The surface covered by this nanobody centered on a short helix near the C-terminus of the target, a gamma-butyrobetaine hydroxylase-like N-terminal domain-containing protein from Candidatus Lambdaproteobacteria. Flanking loops and the edge of a strand completed a patch of mixed aromatic, charged and backbone groups.

Target sequence: MARMPLQFRTKEVFYDGKVNILYQDGTLARFEYFSLRCACVCASCVDEVSGEKILDDSKVAKDIHPLDSAYVGNYGLRIHWSDGHDTGIYNFRWLRESFPHESEKVN

Starting nanobody sequence: QVQLVESGGGLVRTGGSLRLSCAASGSSIRNFVAKWYRQAPGLQREWIATINPFGETTYASSVEGRFTGSRENEETVYLYLNNLEPEDTAVYYCEVILPNSPDYYWGQGTQVTVSS

In silico complex, binder last:
């Protein structure tokens, strides 16, 4: 496995009402909690066979927030959400590539 | 393991069109991000398009308006190359980024040659 490029490795992950991911190339991605919870692609949120979204965004509480989180290796973040959901992994490169509009250079 | 196969390259005249495909297979290949690159002889590899899992695409300025990326299904993405010019001659590569794995994959590439 090739080493992940610097633009996809994190320097810092922090929480200030949003999930903030600072990448090693100085790019900061900021995700509203509600938006990130609704973007989960785990098997409970997206059908493994069809690829269709199972999660109904209207059922996610507007005050959804992380209870805790943990790195998964050096490539991803697992968040334990206030609705009890904890089965998704947010791959840092996948997040950056899937949502380019959420990122800006901040160095 | 994910296996990647690019295809659809070939020889085409100036102004012609081609459809490249990138087929990903293996376990847990749903919801991947696909990126297209090309490398012309003697030049650095150039990013040309990104297709996210939700159908949104972004393009390098060098190809915007001429190339169109699309997702056929959960395993296959296309890159439509229109109004080709000799300067588009290159080996075209697909890269796949999985949401649930640290791995990312490159294919061996498909040659596109545009003649005058």
């Amino acid at each position: 496995m090739a080493r992940m490029p610097l633009q996809f490795r994190t320097k810092e992950v922090f929480y200030d009402g949003k999930v903030n991911i600072l990448y090693q190339d100085g790019t900061l991605a900021r995700f509203e909690y509600f938006s990130l919870r609704c973007a989960c692609v785990c098997a409970s949120c997206v059908d493994e066979v069809s690829g269709e979204k199972i999660l109904d965004d209207s059922k996610v509480a507007k005050d959804i927030h992380p209870l805790d989180s943990a790195y998964v290796g050096n490539y991803g973040l697992r968040i334990h959400w206030s609705d009890g959901h904890d089965t998704g992994i947010y791959n840092f490169r996948w997040l950056r590539e899937s949502f380019p509009h959420e990122s800006e250079k901040v160095n | 393991q994910v296996q990647l196969v690019e295809s659809g390259g070939g020889l085409v005249r100036t102004g012609g069109s081609l459809r490249l495909s990138c087929a990903a297979s293996g376990s847990s290949i749903r919801n991947f991000v696909a990126k297209w690159y090309r490398q012309a002889p003697g030049l650095q590899r150039e990013w040309i398009a990104t297709i996210n899992p939700f159908g949104e695409t972004t393009y390098a300025s060098s190809v915007e308006g001429r190339f169109t990326g699309s997702r056929e299904n959960e395993e296959t993405v296309y890159l439509y190359l229109n109004n080709l010019e000799p300067e588009d001659t290159a080996v075209y590569y697909c890269e796949v980024i999985l949401p649930n794995s640290p791995d990312y994959y490159w294919g061996q590439g498909t040659q596109v040659t545009v003649s005058s």

Residues are numbered sequentially along each chain, without an antibody numbering scheme. The target helix presented R93, W94, E97 and S98 to the binder's three CDR loops. CDR1 also reached the target loop around E48 to G51, while CDR3 lay against the target's N91 and Y75. All structures were modeled, and every statement about binding is a prediction drawn from those models rather than a measurement. Each variant was built from, and compared with, the best design so far, called the working design.

The replacement N52F altered a CDR2 asparagine that lay against the target's S98 and hydrogen-bonded to its backbone. Computed binding went down, and the variant could not be placed reliably on the target. A phenyl ring was probably too bulky for this spot at the end of the helix.

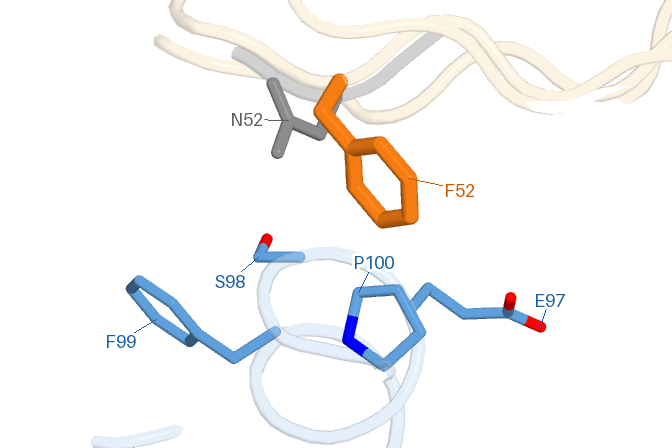
N52F, laid onto the earlier design's pose near target E97, S98, F99 and P100, with the old side chain gray, the new one orange and target residues blue. Dashes in these pictures mark polar contacts in a single prediction; the text follows the consensus of the predictions, so the two can differ.

In CDR3, S101T added a methyl group to a serine whose backbone hydrogen-bonded to the target's N91. Computed binding stayed about level, and serine was retained. Threonine made the same bond, as might be expected of a main-chain contact.

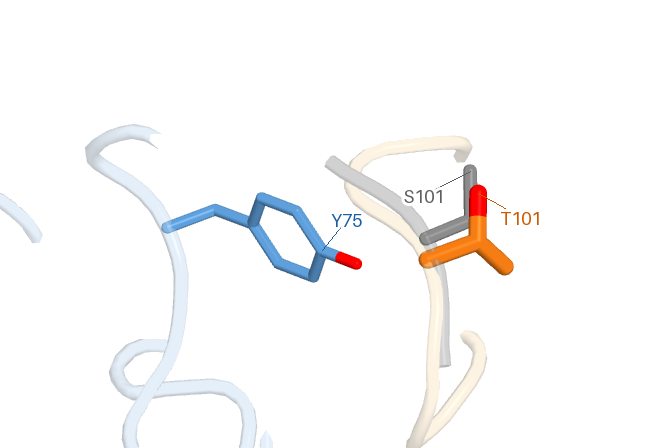
S101T beside the target's Y75.

V33K put lysine in place of a CDR1 valine resting on the target's W94, E97 and S98. This variant was a poorer predicted binder, with no dependable docked arrangement. Although the target's E97 offered an opposite charge, the long side chain probably could not fit where valine had.

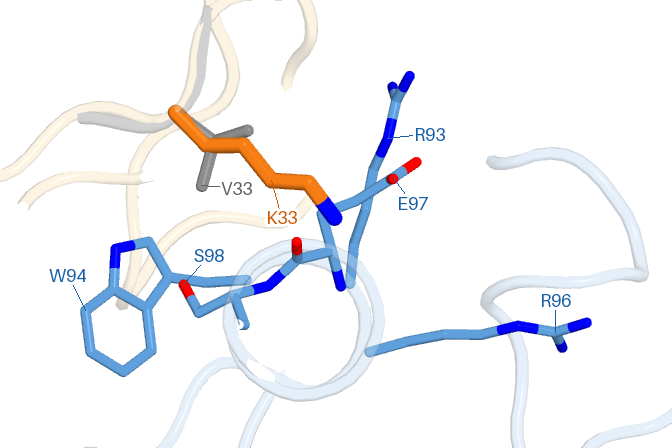
V33K, laid onto the earlier design's pose near target R93, W94, R96, E97 and S98.

Y104Q replaced a CDR3 tyrosine that only grazed the target's A2 and R93. It was predicted to improve binding and entered the working design. Glutamine kept just a faint contact with R93, so the contacts did not explain the gain. A smaller, flexible polar group may have sat more easily at the rim.

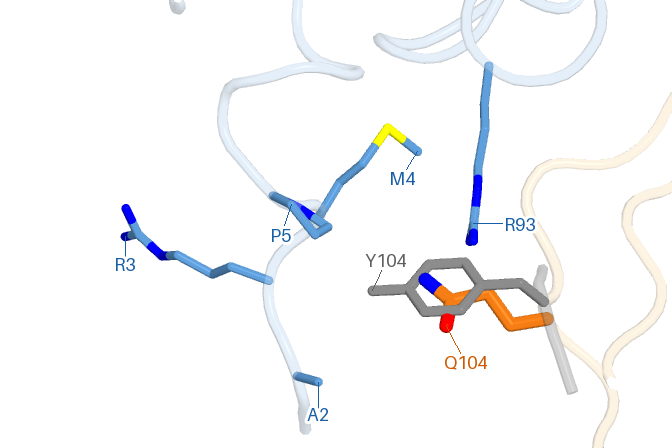
Y104Q with target A2, R3, M4, P5 and R93.

The binder's S28, in CDR1, had no persistent contact with the target when S28Y was tried. The variant ranked about the same and was set aside. Tyrosine leaned on the target's E48, and the binder's R30 gained a hydrogen bond to the backbone of target D47. These additions at the edge of the interface apparently contributed little.

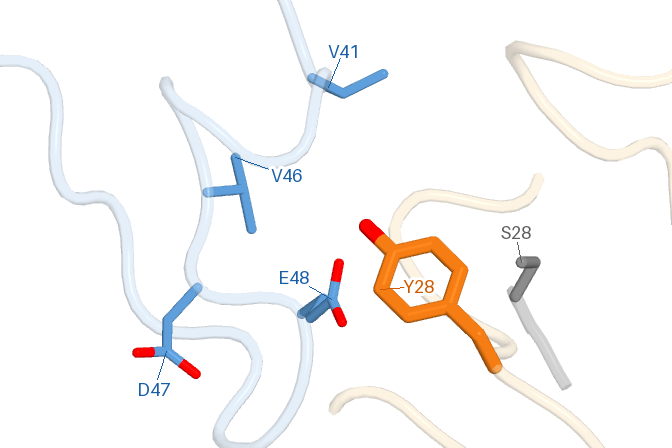
S28Y with target V41, V46, D47 and E48.

E95T removed the CDR3 glutamate that formed a salt bridge with the target's R93. Computed binding fell sharply, and the model no longer settled on a trustworthy complex. Threonine is both shorter and uncharged, so lost reach or lost charge could have been responsible.

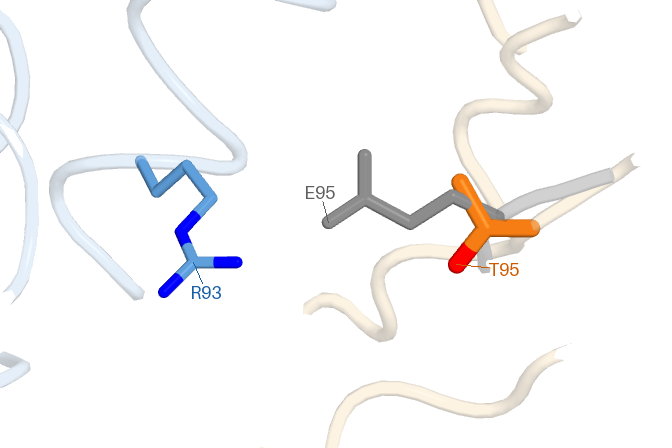
E95T beside the target's R93.

E95Q exchanged the same salt-bridging glutamate for an amide of nearly identical size. It ranked far worse, and its placement was also uncertain. With length preserved, the result pointed to the negative charge itself. Besides pairing with the target's R93, that charge may have eased repulsion between R93 and the binder's nearby K35.

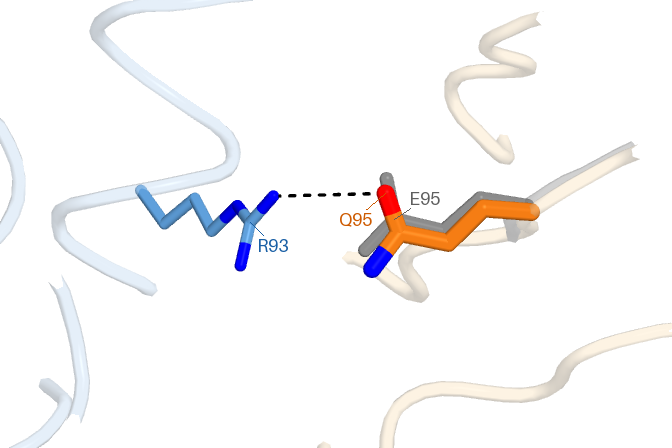
E95Q beside the target's R93.

In CDR2, P53L replaced a proline that sat against the target's W94 and S98. The variant was a much poorer predicted binder and yielded no reliable binding geometry. Leucine is also nonpolar, but it projects farther and lacks the ring that restrains the backbone. Either crowding or a change in loop shape could have spoiled the fit.

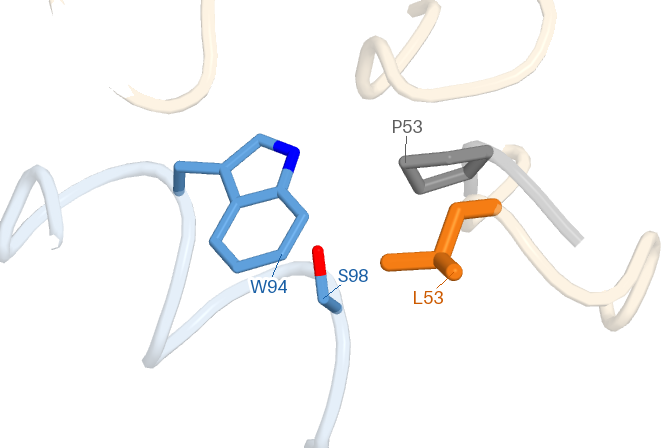
P53L with target W94 and S98.

R30K shortened a CDR1 arginine that hydrogen-bonded to the backbone of the target's E48 and V49 and touched G51. Computed binding scarcely moved, and arginine stayed. Lysine kept the G51 contact without the hydrogen bonds, suggesting that those bonds, for which water could compete, were worth little.

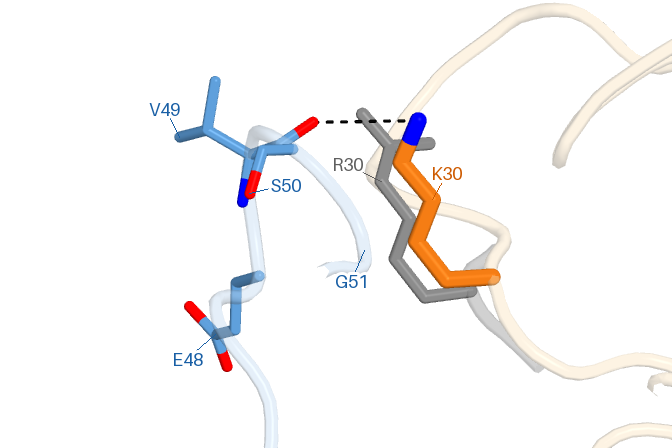
R30K with target E48, V49, S50 and G51.

V33Y introduced an aromatic ring at the CDR1 valine, which in the working design contacted the target's E97 and S98. It was predicted to impair binding severely, and no convincing complex emerged. Lysine and tyrosine differ chemically but are both much larger than valine, so limited room against the helix was the simplest explanation for both results.

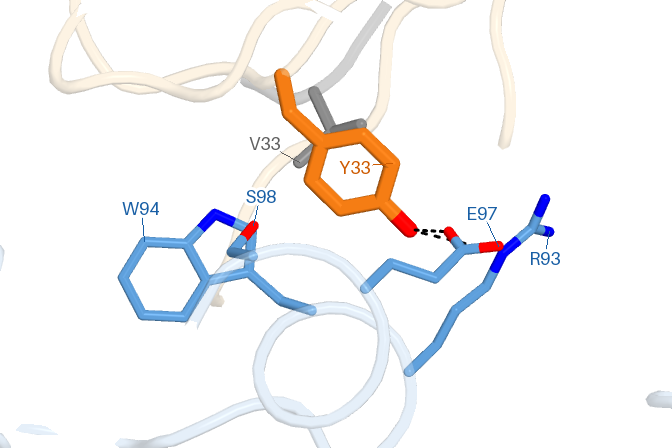
V33Y with target R93, W94, E97 and S98.

N52T put a compact, branched residue in place of the CDR2 asparagine that touched the target's S98 and bonded to its backbone. Computed binding went up, and the replacement joined Y104Q in the working design. Threonine remained against S98 without the hydrogen bond, while the binder's F54 gained contacts with target W94 and S98. Taken with the phenylalanine result, this suggested that a close fit mattered more here than the bond, with threonine letting the neighboring ring settle onto the helix.

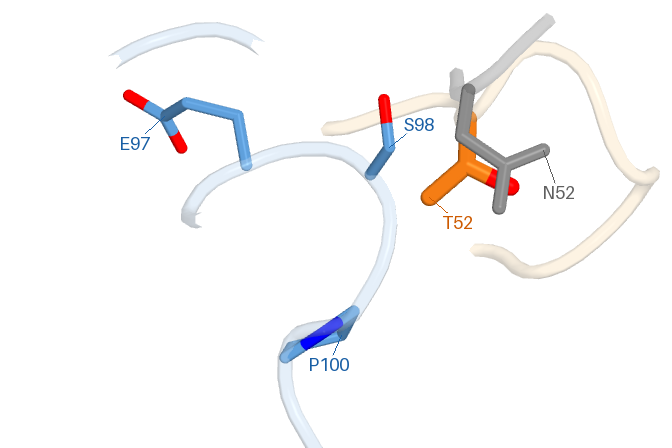
N52T with target E97, S98 and P100.

R30N removed the charge from the CDR1 arginine, which at this stage bonded to the backbone of the target's V49 and touched G51. The variant ranked about level and was not adopted. Asparagine bonded to the backbone of target D47 and E48 and lay against E48 and G51. Elsewhere, the binder's V33 gained contact with target W94, and its F54 lost contact with target S98. The target loop seemed to accept several polar partners equally well.

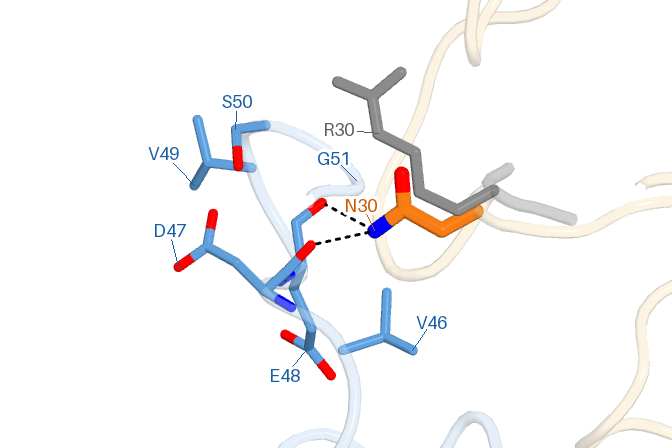
R30N with target V46, D47, E48, V49, S50 and G51.

In CDR3, I97V trimmed an isoleucine lying across the target's R93 and W94. Predicted binding was essentially unchanged, so isoleucine remained. Valine touched the same residues, although the binder's F54 lost its contact with target S98. The smaller branched side chain apparently covered enough of this surface.

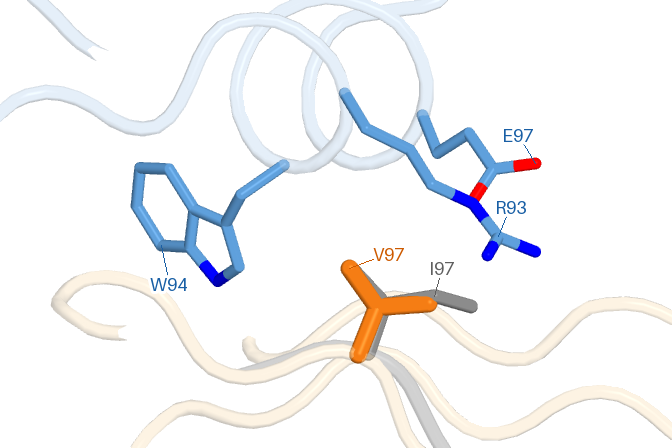
I97V with target R93, W94 and E97.

A34V enlarged a CDR1 alanine that made no lasting contact with the target. The variant was a far better predicted binder and became the working design. Valine did not touch the target either, but the contacts around it shifted. The binder's S28 now lay against target S50 and hydrogen-bonded to its backbone, and the binder's N31 bonded to the backbone of target G51. The bond from binder R30 to target V49 disappeared, as did the contact of binder P53 with target S98. This position usually faces the nanobody core, so valine may have filled space beneath CDR1 and held the loop in a more suitable shape.

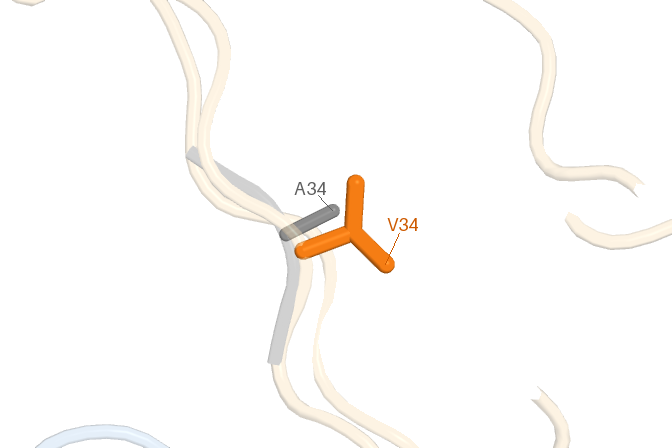
A34V, with no target residue close enough to be drawn.

I97M substituted an unbranched chain for the CDR3 isoleucine on the target's R93 and W94. Computed binding went down steeply. Methionine touched R93 and E97 of the target but no longer W94, and the binder's N100 lost a contact with target I89. Since valine had been tolerated, the position probably needed a compact, branched group that stayed on the tryptophan.

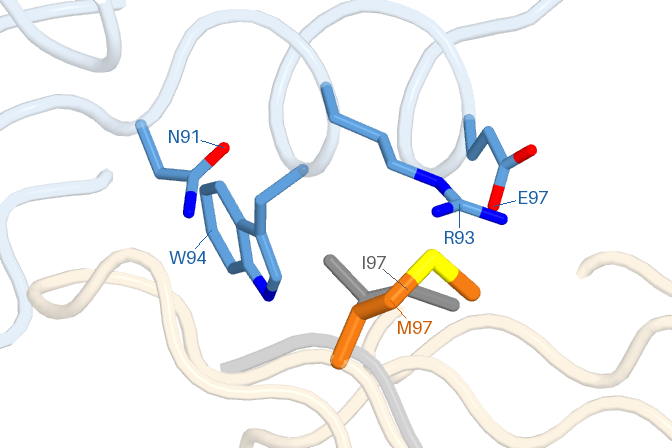
I97M with target N91, R93, W94 and E97.

P102W replaced the CDR3 proline resting on the target's Y75. It ranked far worse. Tryptophan still touched Y75 and also reached the target's M4, so a simple loss of contact could not account for the decline. Proline may have been holding CDR3 in its binding shape.

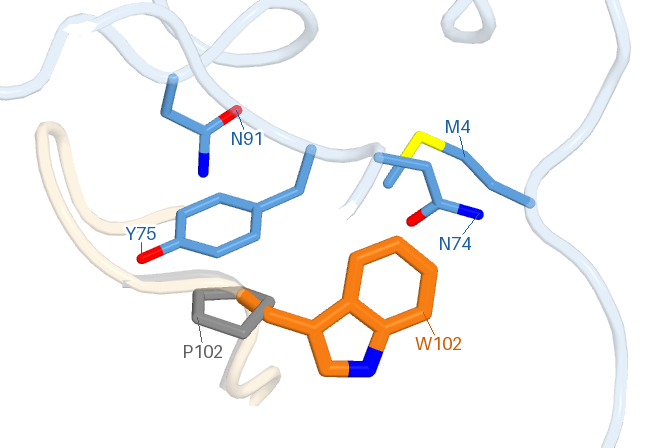
P102W with target M4, N74, Y75 and N91.

S101T was then tried on the current working design, where the serine backbone still bonded to the target's N91. There was no appreciable change in computed binding, and serine was kept. The bond persisted with threonine, again suggesting that the main chain did the work.

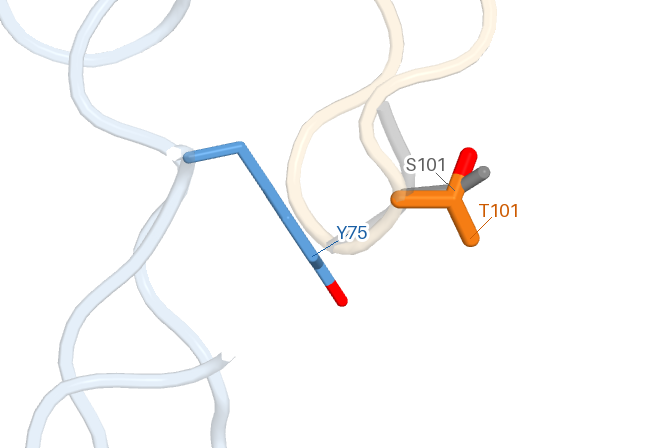
S101T in the later working design, beside the target's Y75.

P102M placed a flexible nonpolar chain at the CDR3 proline that touched the target's Y75. It was predicted to impair binding greatly, although methionine maintained that contact. Two quite different hydrophobic residues had now fared poorly here, supporting the inference that proline's rigidity or compact shape was what mattered.

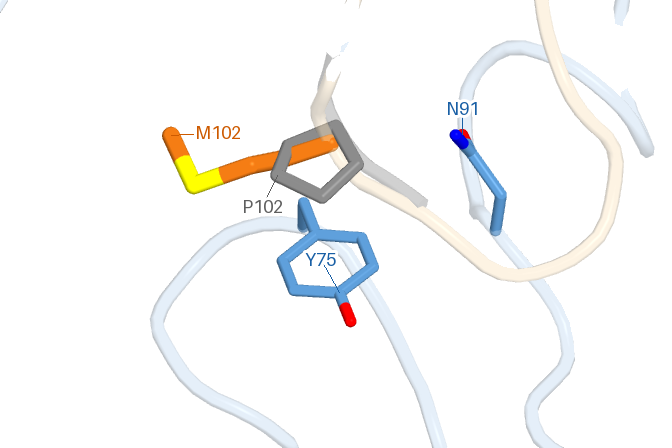
P102M with target Y75 and N91.

S28T added a methyl group to the CDR1 serine, which now touched the target's S50 and bonded to its backbone. The variant ranked about the same and was not carried forward. Threonine preserved these interactions, presumably because it offered the same hydroxyl group.

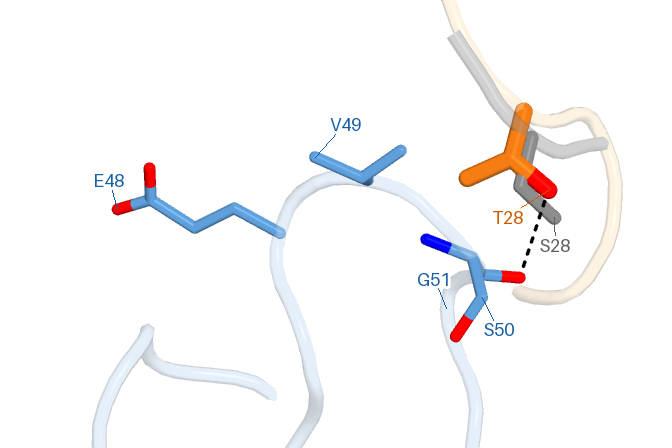
S28T with target E48, V49, S50 and G51.

The best design overall carried A34V/N52T/Y104Q. It was a far better predicted binder than the starting nanobody, and its interface was modeled with confidence.

Final nanobody sequence: QVQLVESGGGLVRTGGSLRLSCAASGSSIRNFVVKWYRQAPGLQREWIATITPFGETTYASSVEGRFTGSRENEETVYLYLNNLEPEDTAVYYCEVILPNSPDQYWGQGTQVTVSS

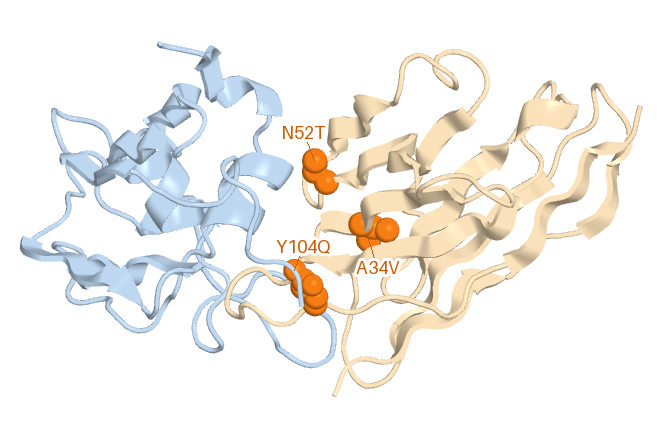
The final complex, with the target pale blue, the binder pale orange and the side chains that differ from the start as orange spheres.

The predictions favored a binder that met the target helix with compact side chains and complementary charge. The target's R93 called for a carboxylate at binder position 95, where neutral residues were very costly. The surface formed by target W94, E97 and S98 was best covered by the binder's V33, T52 and P53, with isoleucine or valine at position 97. The binder's K35 paired with target E97, its F54 lay on target W94, S98 and F99, and its E56 bonded to target H101, though none of these was varied.

Loop shape appeared to matter as well. The predictions favored valine at binder position 34 beneath CDR1, and proline at 102 against the target's Y75, alongside the CDR3 backbone bonds to target N91. At the rim, glutamine was preferred to tyrosine at binder position 104, while positions 28, 30 and 101 accepted the alternatives tried without benefit. The changes to avoid were long or bulky side chains at binder positions 33, 52, 53 and 97, loss of the proline at 102, and loss of the negative charge facing the target's R93.